# Minibinder variants against a nuclear transport factor 2 family protein

Target, a nuclear transport factor 2 family protein from the Terrabacteria group: MSTAARAWADTWEGAWPAADTEAVAALYADGARFYSHPFRDRQTPRDYVAWAFAEQVEAECRFGVPIVADDRAAVDWWAVITSVDESVETLAGTSLLRFDSDGRVIEQRDVWATQSGRHELPDWATS

Starting design, an 86-residue minibinder: SEELYVKYVEKINKALRDWLKAEGLIWLDARSLGGKEVRRIRREYLIKLKRLADDPNATEADFEKAAEEFVKEARKAVEEFVKENS

Co-folded model of the target and the binder:
């Protein structure tokens, strides 16, 4: 499923800065299990993304080359987010994905760290 | 309400995105490269919509009016940016 994982990463990289909730939502199968953090309850992808994008004035991000095994993938990413309150934070995360046979996401589990301020993408993150 | 806030933020994001596509303009470039003015305008309108969400007297018509004003001002700012960088 390397094609599905690359499509997921490319879509997120474009949709996040554009606040394009519909483009992101279209990546997921109905009833997909979505966890935006290890200690959060299951969410719906559309509702989570609609909320998150509404709180962000600006997003810059880069998604890495997927690591793929069978129907699963891991994709790291780096994002610099400016919120409505003008605060800036940088997120470094990884999304763990599982796909159905049509290439839609049926499970996503995100893990990430955050640090206040703008922190540029390190050389090792996407080279 | 928070639901109206999210609804109208999605509406303004979609309206600007659809307009940029229809005009053949690069939405992401306007947002990331020369979008300082568009980001400033967007921040102002997100704050305005948040205030409406907190106002018990605000109606959906108030959200609609603020959203229409944002789209108008954002389009103008994008047109000026494109003109200056063409």

The target site mixes small nonpolar residues (Pro17, Ala19, Ala50, Ala54, Val57, Val84) with acidic ones (Asp20, Glu55, Glu58, Glu86). Initially, binder helix 1 lies against target Ala19, Asp20, Ala50 and Ala54, helix 2 reaches target Pro17, and helix 3 meets the strands carrying target Val57, Glu58 and Glu86.

Every structure and effect described here is computed rather than measured. Each design is compared with the parent, the best design up to that point. Target residues are labelled as such, and all others belong to the binder.

## 1. R17H + W27V + R31L

This variant's predicted affinity for the target is far lower than the parent's. In the parent, Arg17 forms a salt bridge with target Asp20, Arg31 rests on target Pro17, and Trp27 has no consistent contact. The variant cannot be placed reliably on the target, so its contacts cannot show which substitution is responsible. The starting design remains the parent.

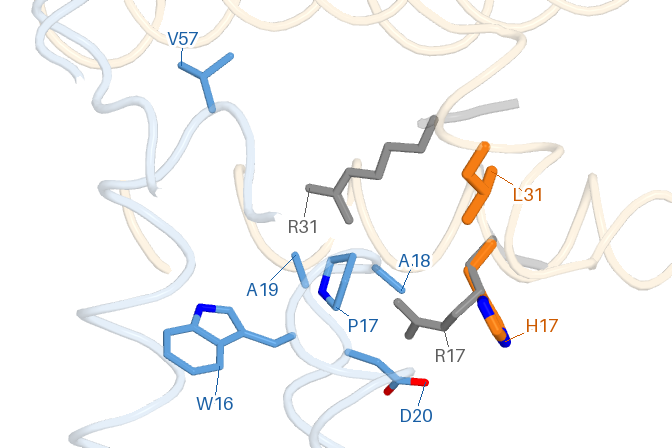
R17H and R31L overlaid on the parent's pose near target Trp16 to Asp20 and Val57, with old side chains gray, new ones orange and target residues blue. Here and below, any dashes link polar atoms that lie close in one sampled model; some don't hold up in repeat predictions, and the text doesn't count them.

## 2. Y5F + R17P + L46G

Versus the parent, this design is predicted to bind about equally well. The binder shifts, and Phe5 meets target Val84, whereas Tyr5 hydrogen-bonds to the backbone of target Ala54. Pro17 touches target Asp20 without a salt bridge, and Gly46 gives up most of leucine's packing. New contacts, including Arg39 with target Pro17 and Arg42 with target Ala19, may compensate. The substitutions are not kept.

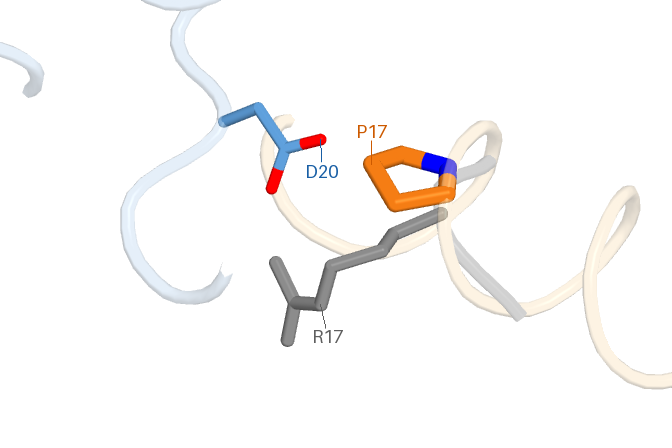
R17P beside target Asp20, with the parent overlaid on the variant's pose.

## 3. Y5M + V9A + L28Q

The predicted effect is strongly favorable for binding. Met5 loses tyrosine's hydrogen bond and only grazes target Ala54 and Glu55, while Ala9 still sits against target Ala54. Gln28 adds a hydrogen bond to the backbone of target Gly14, which a leucine side chain cannot make.

The binder also moves, bringing Val6 against target Trp51 and letting Arg17 bond to the backbone of target Ala18, although helix 3 sheds some contacts. Slimmer side chains may let helix 1 settle better, but no substitution is tested alone. All three carry forward into the new parent.

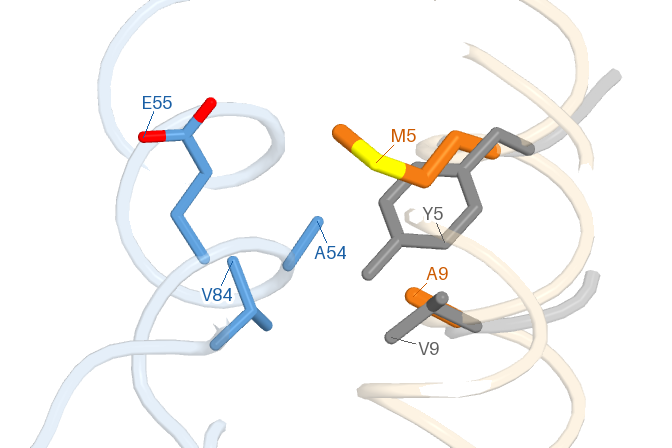
Y5M and V9A with target Ala54, Glu55 and Val84.

## 4. R39F + R43G

For this variant, we'd expect binding to be much weaker than the parent's. Phe39 finds nothing to replace the salt bridge between Arg39 and target Glu58, and Gly43 has no side chain to cover target Val57 as Arg43 does. Leu46 also leaves that valine, suggesting that helix 3 loosens its hold on the strand. The parent stays.

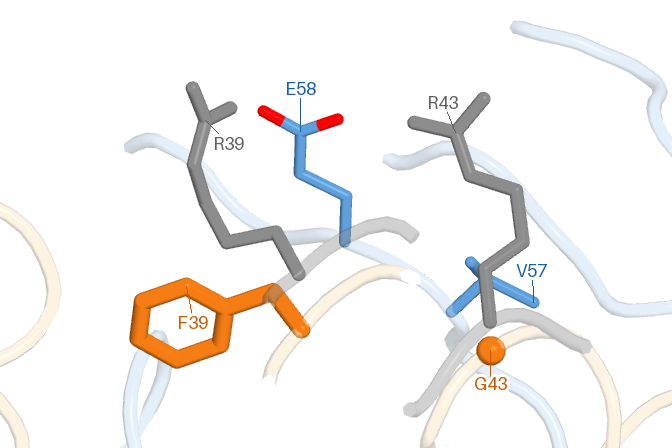
R43G and R39F with target Val57 and Glu58.

## 5. E2D + R42K

Modelled affinity is lower than the parent's. The shorter Asp2 loses the hydrogen bond and packing that Glu2 has with target Trp51. Arg42 bonds to the backbone of both target Pro17 and Val57, whereas Lys42 only brushes them. Lysine keeps the charge, but its amine probably cannot span these segments as arginine's broad guanidinium group does. Neither substitution is kept.

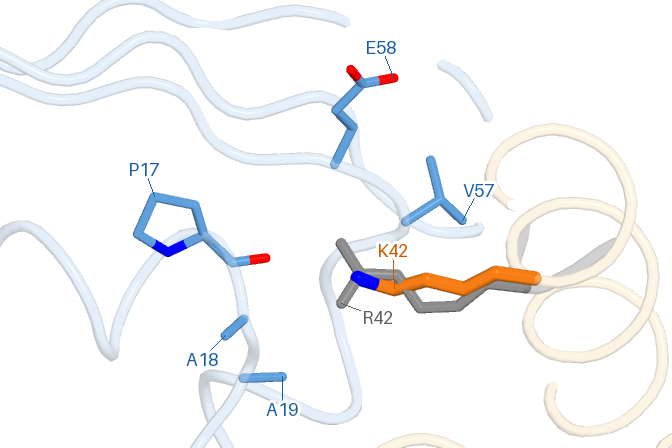
R42K with target Pro17, Ala18, Ala19, Val57 and Glu58.

## 6. E10D + R31F + L46Y

Against the parent, this design is predicted to bind far worse. Asp10 hydrogen-bonds to target Thr21 but lacks glutamate's salt bridge to target Arg46, and Phe31 loses arginine's bridge to target Glu60. Tyr46 spreads beyond leucine's contact with target Val57 onto target Ala54, Gln56 and Val84. That wider coverage may fit poorly or simply fail to offset the lost charge pairs. The parent is unchanged.

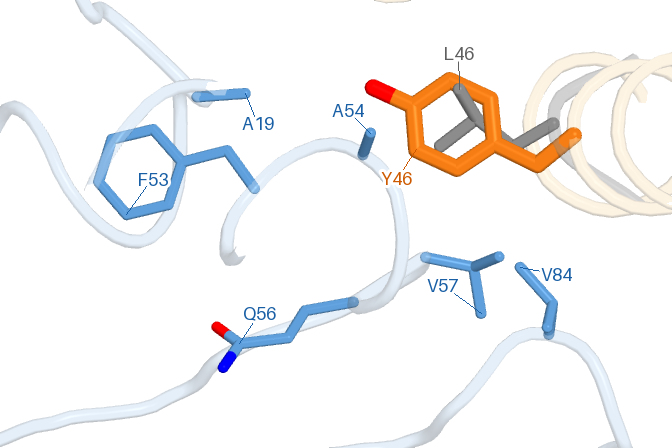
L46Y among target Ala19, Phe53, Ala54, Gln56, Val57 and Val84.

## 7. W27L + R43D

The computed effect is strongly unfavorable for binding. In this parent, Trp27 lies on target Pro17 and Ala18 and hydrogen-bonds to the proline's backbone, while Arg43 covers target Val57. Leucine cannot supply that bond, and Asp43 would put negative charge near target Glu58. Both explanations are inferences, since the variant has no dependable pose. It is set aside.

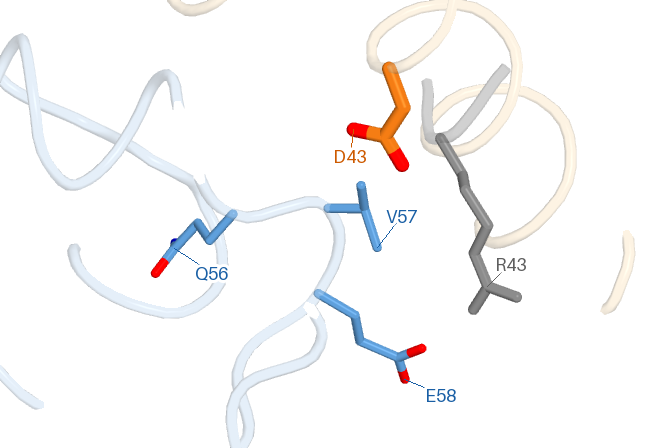
R43D with target Gln56, Val57 and Glu58.

## 8. E10K + R31E + K50D

We'd expect much weaker binding than the parent's from these three charge reversals. In the parent, Glu10 pairs with target Arg46, Arg31 pairs with target Glu60, and Lys50 leans on target Val84. The variant's placement is uncertain, but turning both salt bridges into like-charge pairs could plausibly disrupt the interface. None of the substitutions carries forward.

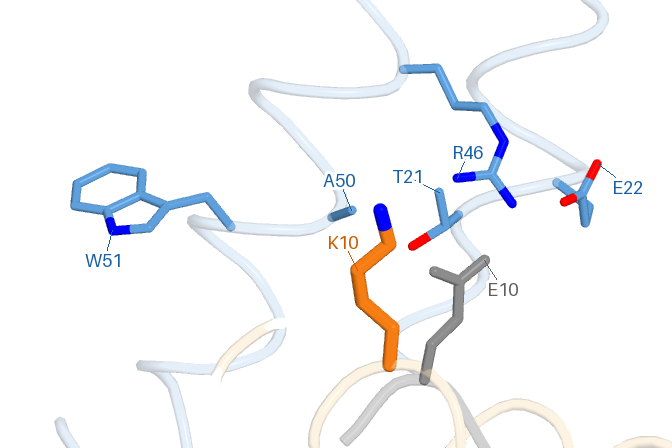
E10K overlaid on the parent's pose near target Thr21, Glu22, Arg46, Ala50 and Trp51.

## 9. A9G + R39F + K50E

Compared with the parent's, this variant's predicted affinity is far lower. Gly9 lacks the methyl group that rests on target Ala54, and Phe39 drops the salt bridge to target Glu58. Glu50 touches target Val84 as lysine does, but brings another acid to an acidic surface. New bonds to the backbone of target Phe53 apparently do not compensate, and Glu10 loses its bridge to target Arg46. The parent stays.

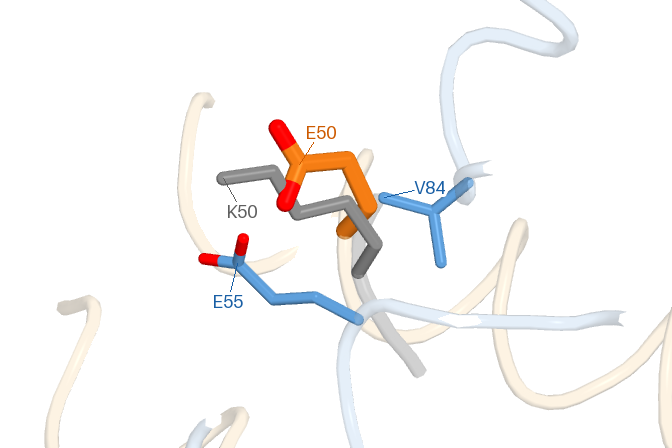
K50E with target Glu55 and Val84.

## 10. R42M + K50L

Versus the parent, this design is modelled to bind far worse. Methionine cannot donate the hydrogen bonds that Arg42 makes to the backbone of target Pro17 and Val57, and Leu50 removes a positive charge beside target Val84. Losing those bonds is a plausible cause, but no trustworthy pose emerges and the two effects cannot be separated. Both substitutions are dropped.

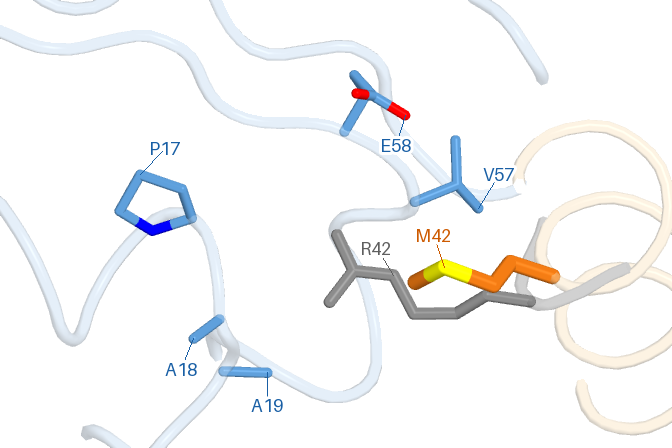
R42M overlaid on the parent's pose near target Pro17 to Ala19, Val57 and Glu58.

## 11. E10D + R43K + L46V

These conservative substitutions are predicted to be highly unfavorable for binding. Asp10 again bonds to target Thr21 and misses target Arg46. Lys43 preserves the contact with target Val57, but Val46 only skims the surface that leucine reaches, and Ile47 leaves target Val84 and Glu86. Side-chain length seems to matter even when charge and polarity are preserved. The parent is retained.

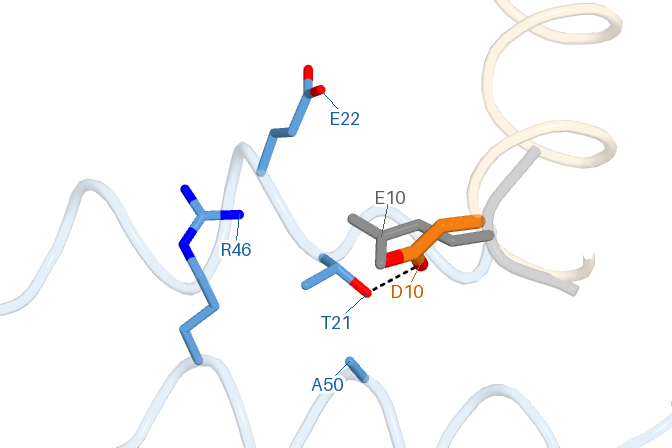
E10D with target Thr21, Glu22, Arg46 and Ala50.

## 12. V6L + N13V + R39Y

Here we'd expect binding to be far weaker than the parent's. In the parent, Val6 fits against target Ala50 and Trp51, Asn13 touches target Ala19, and Arg39 pairs with target Glu58. Tyrosine cannot keep that charge pair, but without a reliable pose the roles of Leu6 and Val13 remain unclear. Nothing carries forward.

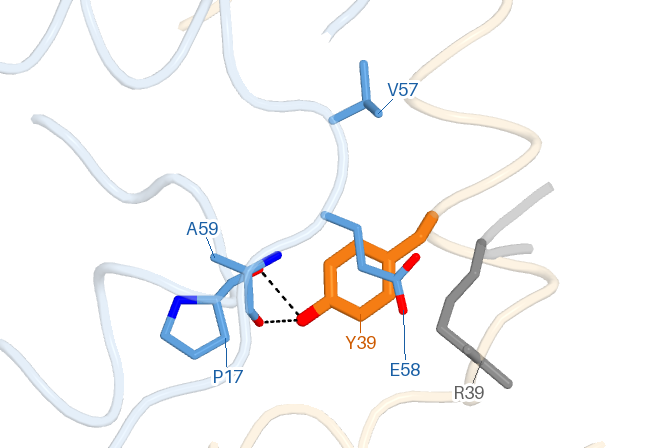
R39Y with target Pro17, Val57, Glu58 and Ala59.

## 13. E10L + R17Y

Computed affinity falls far below the parent's. The substitutions remove the charges behind two salt bridges, Glu10 to target Arg46 and Arg17 to target Asp20. The parent's Arg17 also bonds to the backbone of target Ala18 and Ala19. Helix 1 may lose too much polar anchoring at once, though the variant's own contacts are unresolved. The parent stays.

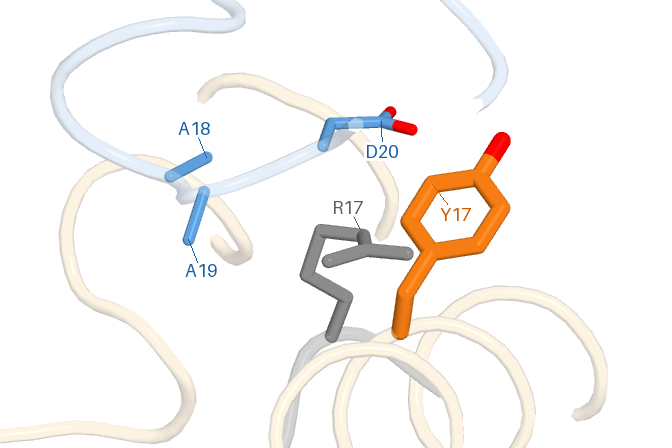
R17Y with target Ala18, Ala19 and Asp20.

## 14. V6I + W19I

Relative to the parent, this design is predicted to bind better. Ile6 keeps valine's contacts with target Ala50 and Trp51, and its extra carbon may fill that nonpolar patch more fully. Position 19 has no consistent target contact before or after, although an indirect contribution is possible. Elsewhere, Glu10 gains a hydrogen bond to target Thr21, Lys14 meets target Glu22, and Lys50 meets target Glu55. This design becomes the parent.

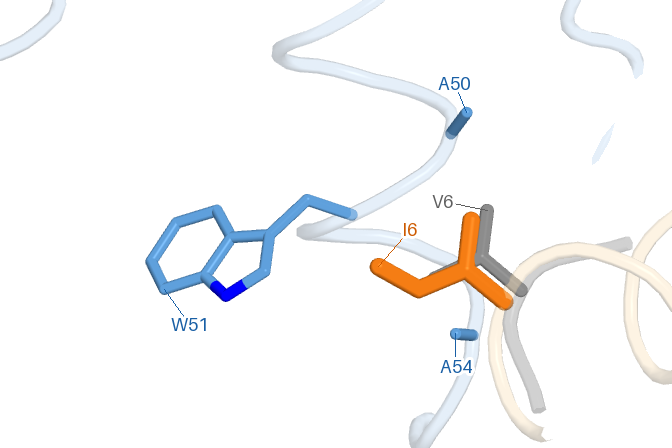
V6I with target Ala50, Trp51 and Ala54.

## 15. E2L + I6F

The modelled effect on binding is strongly unfavorable. Leu2 loses glutamate's hydrogen bond to target Trp51. Phe6 still touches that tryptophan but trades target Ala50 for target Ala54. Its bulky ring may displace helix 1, since Glu10 and Lys14 also lose their packing against target Thr21 and Glu22, respectively. Neither substitution is kept.

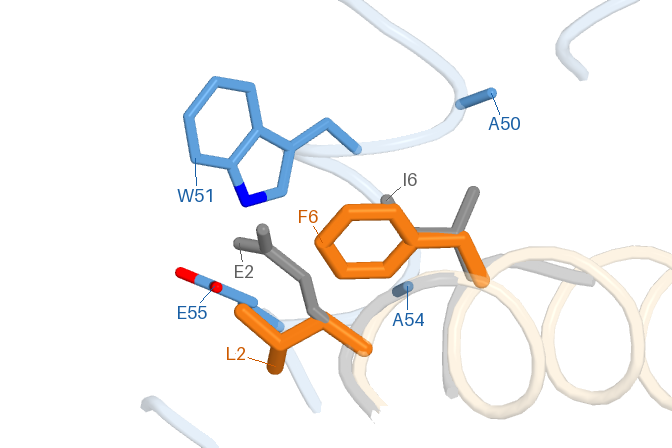
I6F and E2L with target Ala50, Trp51, Ala54 and Glu55.

## 16. E10M + K14E

For this variant, we'd expect weaker binding than the parent's. Met10 lies against target Thr21 and Ala50 but gives up glutamate's hydrogen bond and its salt bridge to target Arg46. Glu14 loses lysine's contact with target Glu22, probably through charge repulsion. The parent is unchanged.

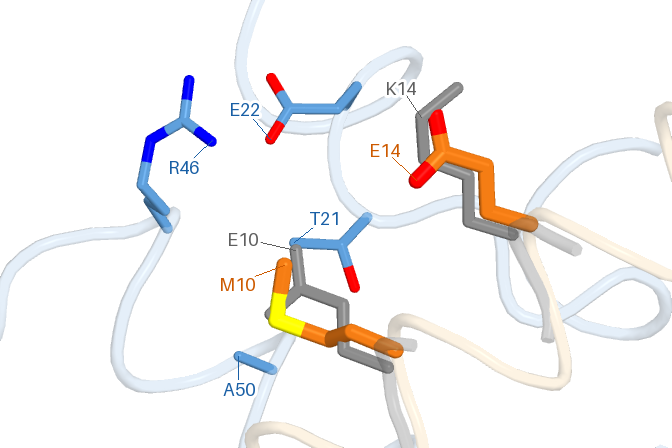
E10M and K14E with target Thr21, Glu22, Arg46 and Ala50.

## 17. W27Y + R39F + L46I

This design's predicted affinity is lower than the parent's. Tyr27 reproduces tryptophan's hydrogen bond to target Pro17 and its packing on target Pro17 and Ala18, and Ile46 stays on target Val57. The likelier costs are the missing salt bridge from position 39 to target Glu58 and the lost bond from Arg42 to target Pro17. The substitutions are not kept.

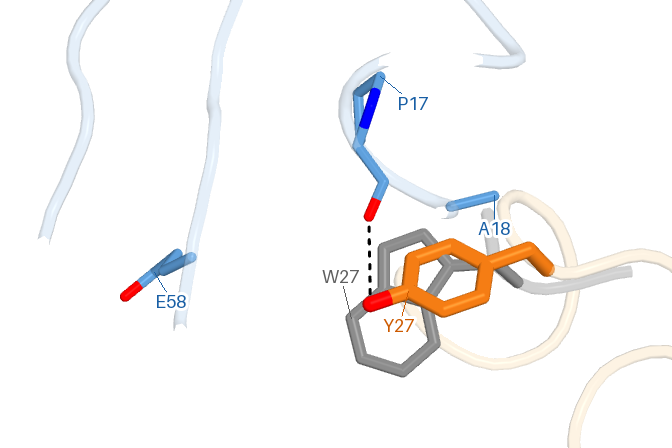
W27Y with target Pro17, Ala18 and Glu58.

## 18. R17I + A30V + R31L

Versus the parent, this design is expected to bind better. Ile17 still rests on target Asp20 but lacks arginine's salt bridge and backbone bonds. Leu31 gives up polar contacts with target Glu58 and Ala59 and only grazes target Pro17, while position 30 remains without a steady contact.

Meanwhile, Ile6 extends onto target Ala54, and Arg42 trades its backbone bond with target Val57 for one with target Ala18. These contacts do not readily explain the gain, and no single substitution can be credited. All three are kept.

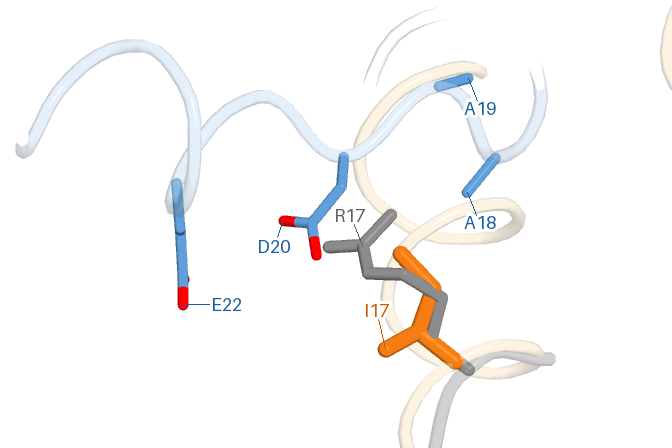
R17I with target Ala18, Ala19, Asp20 and Glu22.

## The resulting design

Design 18 is the best overall, carrying Y5M + V6I + V9A + R17I + W19I + L28Q + A30V + R31L. It is predicted to bind far better than the starting design, and its interface is modelled with confidence.

Sequence: SEELMIKYAEKINKALIDILKAEGLIWQDVLSLGGKEVRRIRREYLIKLKRLADDPNATEADFEKAAEEFVKEARKAVEEFVKENS

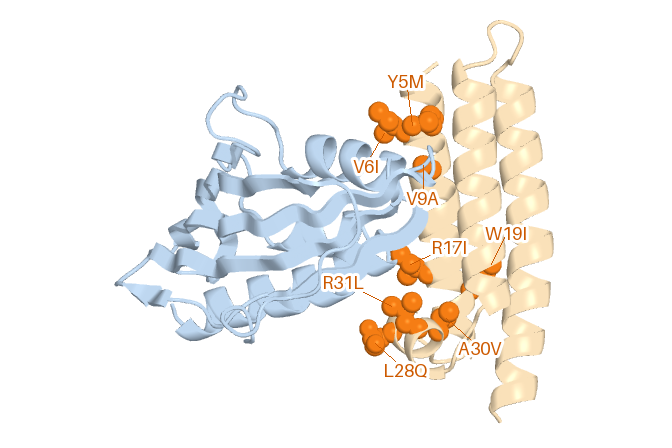
The whole complex, with the target pale blue, the binder pale orange and side chains that differ from the start as orange spheres.

## What this target wants from a binder

Every design changes several residues, so these preferences are inferred from combinations. On helix 1, the predictions favor compact nonpolar side chains, with Ile6 against target Ala50, Trp51 and Ala54, and Ala9 against target Ala54. Beside them, they favor long side chains of complementary charge: Glu10 for target Arg46 and Lys14 for target Glu22.

On helix 2, an aromatic hydrogen-bond donor at position 27 appears to suit target Pro17 and Ala18. On helix 3, the predictions favor Arg39 for target Glu58 and Arg42 for the target backbone. Arg43 and Leu46 cover target Val57, while Ile47 and Lys50 reach target Glu86 and Val84, respectively.

Not every salt bridge is needed, since the best design has aliphatic residues at positions 17 and 31. The predictions do disfavor combinations that replace Arg39 or Arg42, shorten Glu10 or remove its negative charge, put phenylalanine at position 6, or add acids at positions 14, 43 or 50, close to the target's own.